The nanobody covered a mostly helical face of its target, a response regulator receiver protein from Methanomicrobiaceae. On this face, leucines and a phenylalanine lay among acidic side chains, lysines and small polar residues.

Target sequence: MALILIVDDSQFQRTTISSILKKSGHEVIPAKGGVEGIELAIEKKPDLIILDLLMPEFDGFEVLKELKRKSVDIPVLIASADIQDTSHDLCMELGAADFINKPINHDKLTTAINRILGSRD

Starting nanobody sequence: QVQLQESGGGLVQAGGSLRLSCAASGNISSNSTDGWYRQAPGKEREFVAGIRKTVTAYADSVKGRFTISRDNAKNTVYLQMNSLKPEDTAVYYCAAYDYDVDQYYWGQGTQVTVSS

The predicted pose of the binder on its target:
Amino acid sequence: MALILIVDDSQFQRTTISSILKKSGHEVIPAKGGVEGIELAIEKKPDLIILDLLMPEFDGFEVLKELKRKSVDIPVLIASADIQDTSHDLCMELGAADFINKPINHDKLTTAINRILGSRD
Amino acid sequence: QVQLQESGGGLVQAGGSLRLSCAASGNISSNSTDGWYRQAPGKEREFVAGIRKTVTAYADSVKGRFTISRDNAKNTVYLQMNSLKPEDTAVYYCAAYDYDVDQYYWGQGTQVTVSS
Repeated sequence: MALILIVDDSQFQRTTISSILKKSGHEVIPAKGGVEGIELAIEKKPDLIILDLLMPEFDGFEVLKELKRKSVDIPVLIASADIQDTSHDLCMELGAADFINKPINHDKLTTAINRILGSRD
Repeated sequence: QVQLQESGGGLVQAGGSLRLSCAASGNISSNSTDGWYRQAPGKEREFVAGIRKTVTAYADSVKGRFTISRDNAKNTVYLQMNSLKPEDTAVYYCAAYDYDVDQYYWGQGTQVTVSS
């Protein structure tokens, strides 16, 4: 049972991910973009953030940098269609906890969440 | 048809500086993620620095010594390397992913050798 923030500009993606998480017994907070995502991360203090990379106006790379700059100590799982080395390596160096590729399914998502939340100190 | 070409490598004394350039032969859009990697003999390739628009990040081993930048008008990515150490000796590669055309590009590499 965890409180999970989903930051993705796609209603389809937010709905799909939310359904998987709720069936797994998690609570979900949706955010439509990076600015709202940062505000909710600070206000609601979720246990995990699931973050899309390519969003209009304020993308996932900028969210990662801003969360680090603000010392927000919440693990971030990147979920993106882009699996290329430069995007992956930049995200990980910006402090992402893990990176999974879209399309997301139940097994991918639950495996990544369990690894991140199970490894927290 | 985009090709990446590194330049600016060479031999330098420890404590010295080099600036690497990575030039694209065609148009890479500004909607890209660019990076520098390095590989020493017998070792795995490792991430050195990355840039997305104004967002940059660096491997811990180079933080504070290396600076990545991009000149969109010249389609060129730079790596300024200061306070060089023998441990920085490697072949340096640039890479770029262009989100507008969904294409990933690598350079051929440039040798950097830092003598003690």

Every structure and binding outcome here was a computed prediction, not a measurement. Residues were numbered sequentially along each chain rather than by an antibody scheme, and each variant was made from the best design so far, the parent sequence.

Where A95D was made in CDR3, predicted affinity was roughly preserved. The binder's alanine had only grazed target Thr86, whereas aspartate lay against it and formed a hydrogen bond. The cost of burying a charge may have offset that bond, and the replacement was not kept.

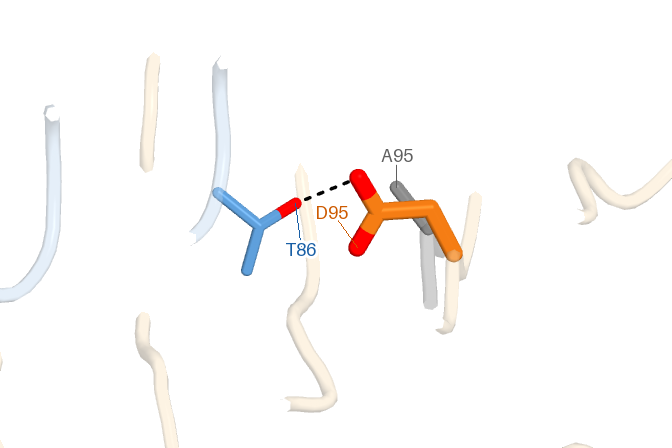
A95D beside target Thr86, with the old side chain gray, the new one orange and the target blue. Here and below, any dashes link polar atoms that lie close in one sampled model; the description keeps to bonds found in a majority of the models.

Judged against the parent sequence, D102G in CDR3 conferred improved predicted binding. Neither residue made a lasting target contact, so contacts did not explain the gain, though shedding a negative charge near an acidic surface may have helped. D102G was carried forward.

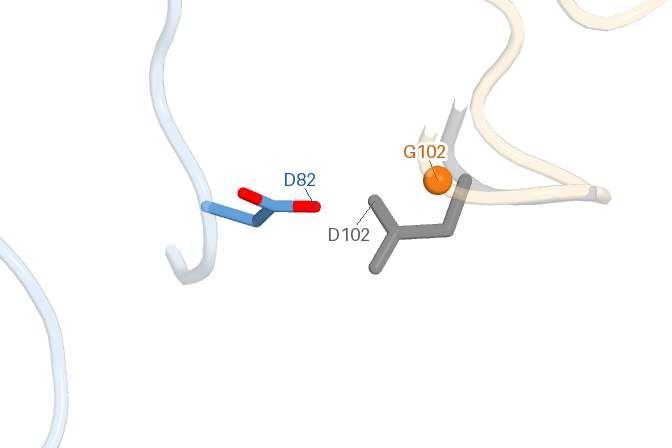
D102G, shown with target Asp82.

K53H with A59N, both in CDR2, probably left the binder holding the target less tightly, as modelled. Histidine lost the salt bridge from binder Lys53 to target Asp59, while binder position 59 stayed at the fringe of target Glu93. The lost bridge was a plausible cause, but neither replacement was tested alone.

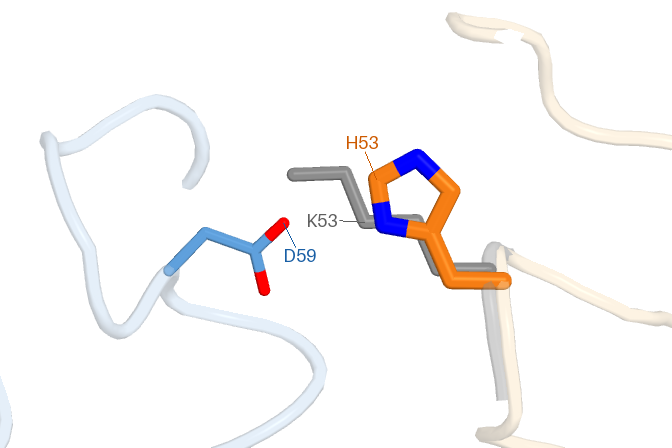
K53H, shown with target Asp59.

Next came A57V with Y104E, which greatly worsened predicted binding. In the parent sequence, CDR2 Ala57 rested on target Glu93 and Leu94, and CDR3 Tyr104 covered target Gln84, Asp85 and Thr86. The variant could not be placed reliably. Valine may have crowded a close fit, or glutamate may have been repelled by target Asp85.

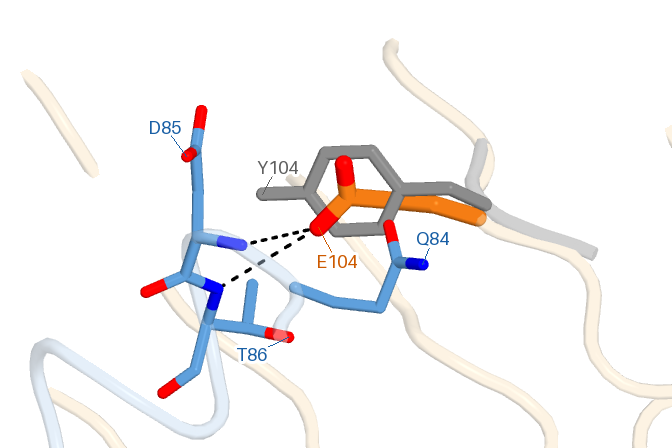
Y104E, shown with target Gln84, Asp85 and Thr86.

What the V55D and G102H variant did to predicted binding was reduce it sharply, leaving no trustworthy model of the complex. CDR2 Val55 had nestled among target Phe61, Glu62, Lys65 and Leu94, while binder Gly102 had no regular partner. Aspartate seemed ill suited to a partly hydrophobic site that already held an acid.

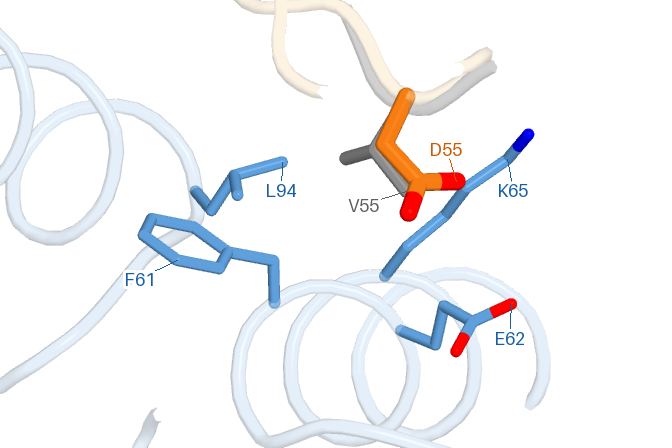
V55D laid onto the parent's pose, with target Phe61, Glu62, Lys65 and Leu94.

After V55I and Y99R, the binder was predicted to hold the target more loosely than the parent sequence did. Isoleucine lost valine's contact with target Phe61. In CDR3, arginine stayed against target Leu54 but traded tyrosine's hydrogen bond to target Ser87 for a salt bridge to target Asp82. Binder Lys53 and Tyr104 also parted from target Asp59 and Asp85, respectively, and the new bridge apparently did not repay these losses.

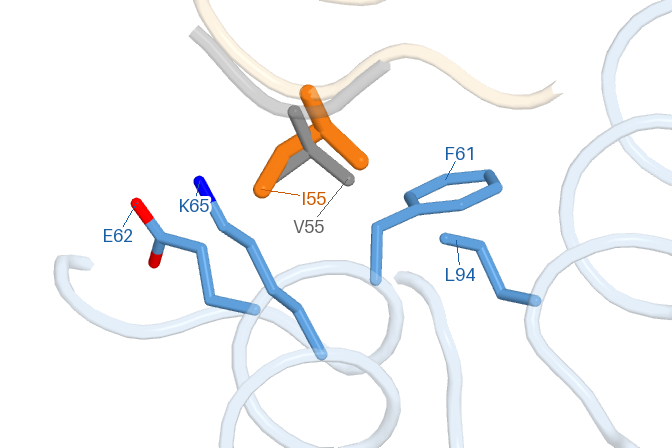
V55I among target Phe61, Glu62, Lys65 and Leu94.

Where I51T and Y99I were made, predicted affinity fell steeply. CDR2 position 51 only brushed target Leu90 either way. Binder Ile99 still met target Leu54 but had no hydroxyl for target Ser87, and binder Tyr104 lost target Asp85. A backbone hydrogen bond appeared between binder Thr54 and target Lys65, seemingly too little to compensate.

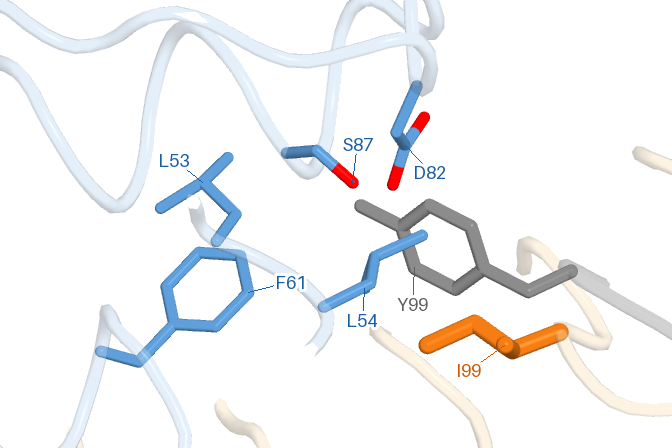
Y99I, shown with target Leu54, Asp82 and Ser87.

Judged against the parent sequence, G50S with T56L in CDR2 conferred greatly diminished predicted binding. Both original residues skimmed target Leu90, and the threonine also skimmed target Leu94. With no dependable structure for the variant, crowding by the larger side chains remained a guess.

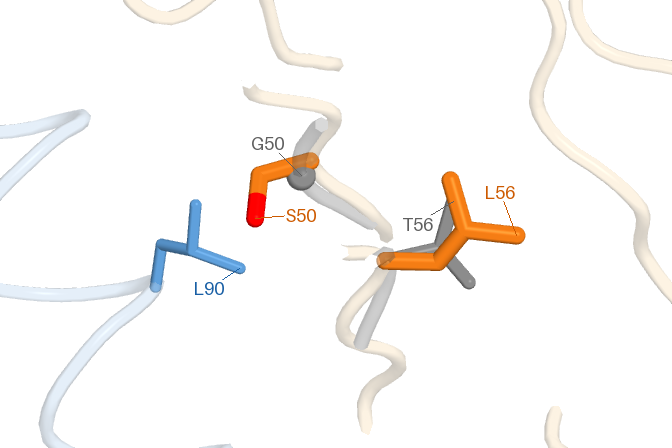
G50S and T56L laid onto the parent's pose, with target Leu90.

Y97F with Y104R in CDR3 probably left the binder attached far less tightly, by prediction. Binder Tyr97 had contacted target Asp82 and Gln84, and binder Tyr104 had spanned target Gln84 to Thr86. Both new residues touched only target Asp85, suggesting that broad coverage of this stretch mattered.

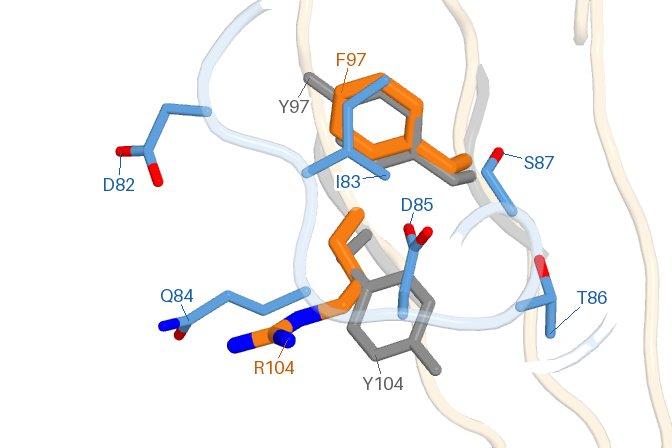
Y97F and Y104R along target Asp82 to Ser87.

Next came Y97R with G102K, which improved predicted binding. Binder Arg97 kept the contacts with target Asp82 and Gln84 and added a salt bridge to that aspartate, while binder Lys102 found no steady partner. The bridge from binder Lys53 to target Asp59 disappeared, so it seemed dispensable here. Added positive charge plausibly suited the acidic surface, and both replacements entered the parent sequence.

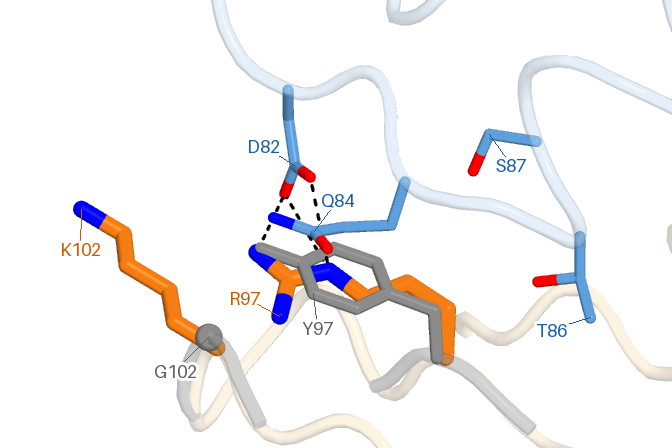
Y97R and G102K, shown with target Asp82 and Gln84.

What the T33L and Y99L variant did to computed binding was reduce it severely. CDR1 Thr33 had sat against target Thr86 and Leu90, while binder Tyr99 touched target Leu54 and Asp82 and hydrogen-bonded to target Ser87. No reliable arrangement emerged, perhaps because the leucines differed in shape and lacked hydroxyls.

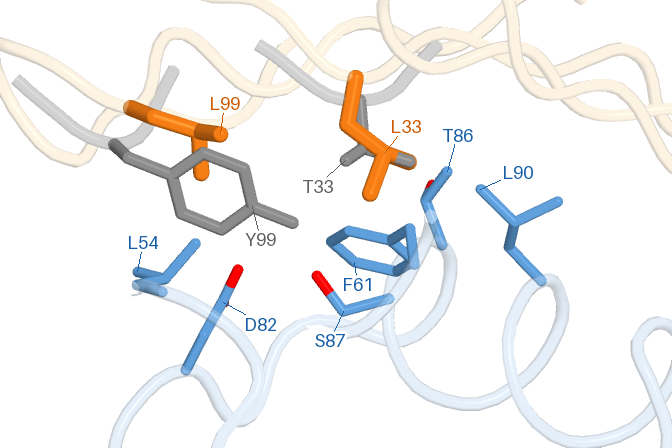
T33L and Y99L, shown with target Leu54, Asp82, Thr86, Ser87 and Leu90.

After A95G and Y104R, the modelled binder held on far more loosely than the parent sequence did. Binder position 95 remained marginal to target Thr86. Arginine formed a salt bridge with target Asp85 but gave up tyrosine's packing and its hydrogen bond to the target Thr86 backbone. Binder Thr33 gained a hydrogen bond to target Ser87, and binder Tyr37 lost one to the target Asp85 backbone. Complementary charge appeared a poor substitute for the ring.

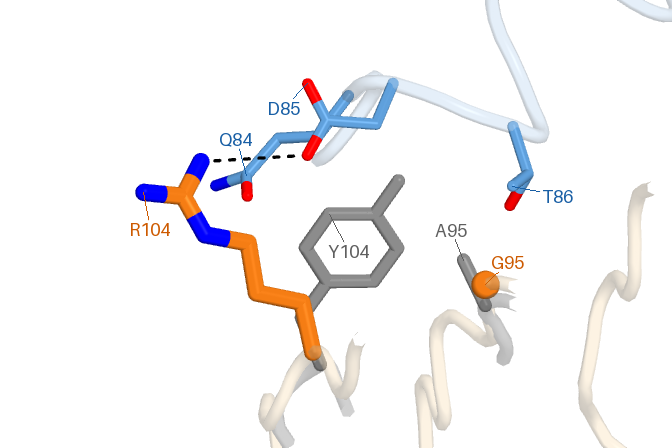
Y104R and A95G, shown with target Gln84, Asp85 and Thr86.

Where Y58R and A59V were made in CDR2, predicted affinity climbed. Both positions only grazed target Glu93, before and after. Elsewhere, binder Tyr37 gained a hydrogen bond to target Thr86, and binder Arg97 left target Gln84. A small shift in seating or longer-range attraction to the glutamate could have contributed. Both replacements were carried forward.

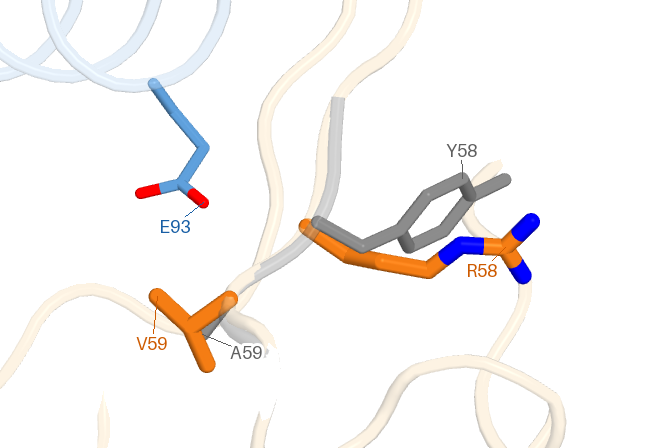
A59V and Y58R, shown with target Glu93.

Judged against this new parent sequence, T33G with G50A conferred much weaker predicted binding, and the binder's placement became uncertain. Glycine removed the side chain that had met target Thr86 and Leu90, while alanine added a methyl near that leucine. Either could have spoiled the fit.

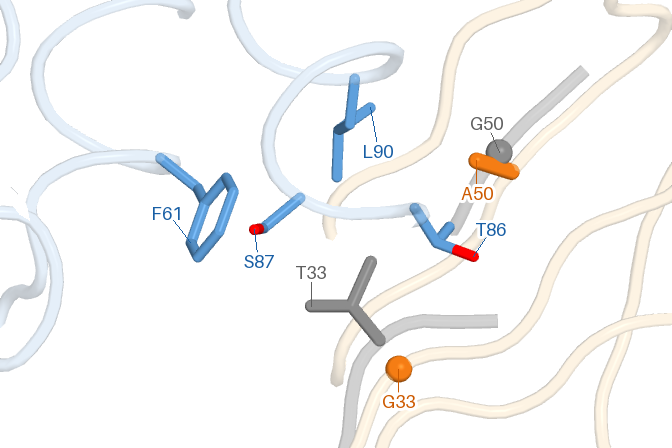
T33G and G50A, shown with target Phe61, Thr86, Ser87 and Leu90.

R52I in CDR2 probably left the binder gripping far less tightly, as computed. Arginine had paired with target Asp59 and lain against target Phe61. The variant gave no credible complex, suggesting that a short hydrophobic side chain could not replace that combination of reach and charge.

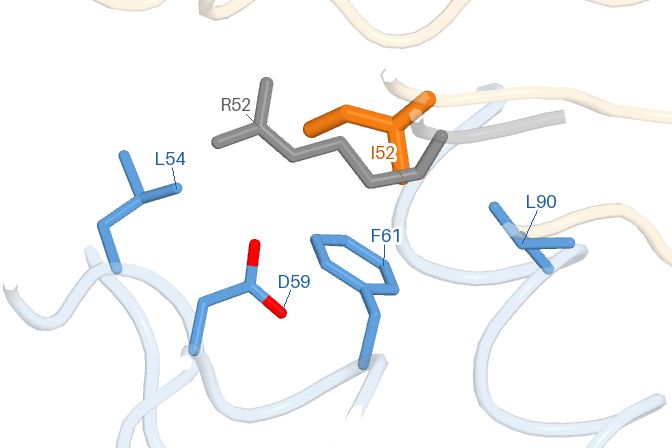
R52I, shown with target Leu54, Asp59, Phe61 and Leu90.

Next came G35R in CDR1, which made predicted binding much worse. Glycine had made only glancing contact with target Thr86, and the variant had no convincing placement. There was likely no room for arginine, however acidic the surroundings.

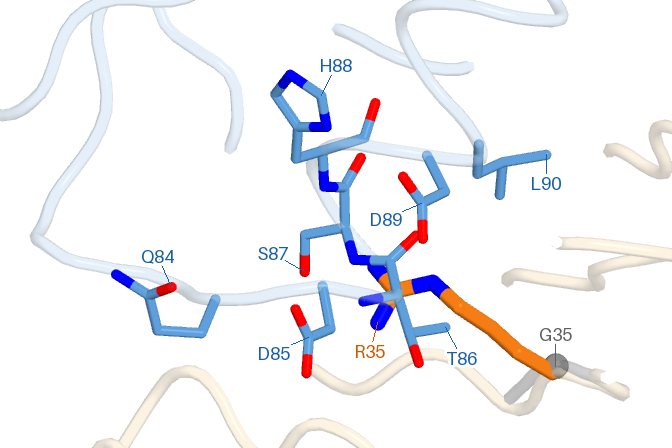
G35R laid onto the parent's pose, with target Gln84 to Leu90.

What the Y104V variant did to predicted binding, relative to the parent sequence, was reduce it. Tyrosine had covered target Asp85 and Thr86, hydrogen-bonding to the threonine's backbone and side chain. Valine kept none of these contacts, and binder Tyr37 also lost its bond to that threonine. This lone replacement pointed to a need for tyrosine's reach and hydroxyl, and it was not kept.

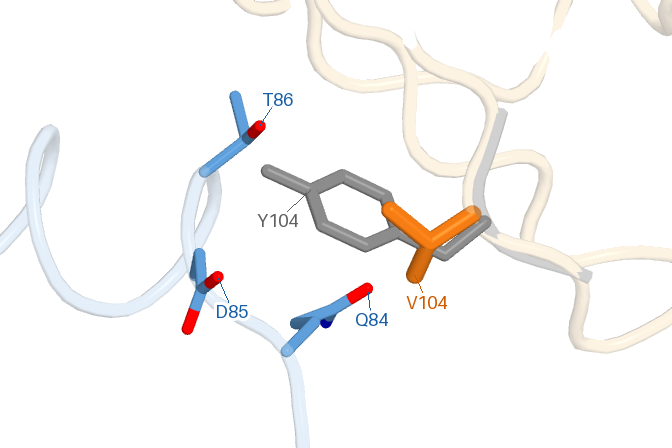
Y104V, shown with target Gln84, Asp85 and Thr86.

The best design overall carried Y58R, A59V, Y97R and D102K, the last by way of glycine. It was predicted to bind far better than the starting nanobody, with a confidently modelled interface.

Final sequence: QVQLQESGGGLVQAGGSLRLSCAASGNISSNSTDGWYRQAPGKEREFVAGIRKTVTARVDSVKGRFTISRDNAKNTVYLQMNSLKPEDTAVYYCAARDYDVKQYYWGQGTQVTVSS

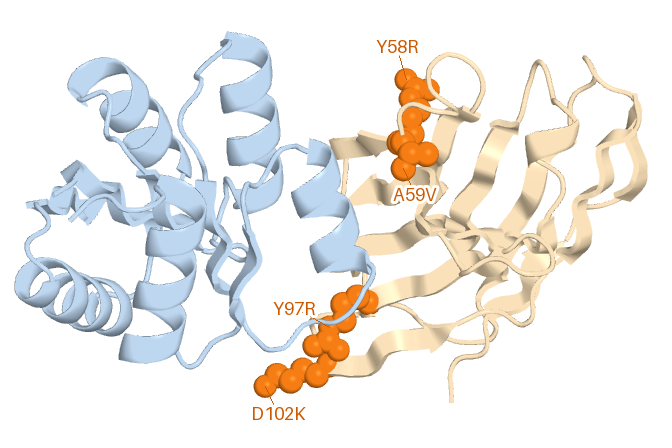
The final complex, with the target pale blue, the binder pale orange and the changed side chains as orange spheres.

The predictions favored a binder with Arg52 reaching target Asp59 and Phe61, and Tyr104 covering target Asp85 and Thr86, both supported by single replacements. Paired replacements suggested, less firmly, keeping binder Tyr99 for target Leu54 and Ser87, binder Thr33 for target Thr86 and Leu90, and the binder's compact Val55 and Ala57 around target Leu94. Framework Tyr37 and Phe47 lay against target Asp89 but were never varied.

Added net positive charge was favored around binder positions 58, 97 and 102, although none made a firm contact in the final model. The predictions argued against enlarging binder Gly35 or Gly50, putting acids at binder positions 55 or 104, and trading binder Tyr99 or Tyr104 for a salt bridge.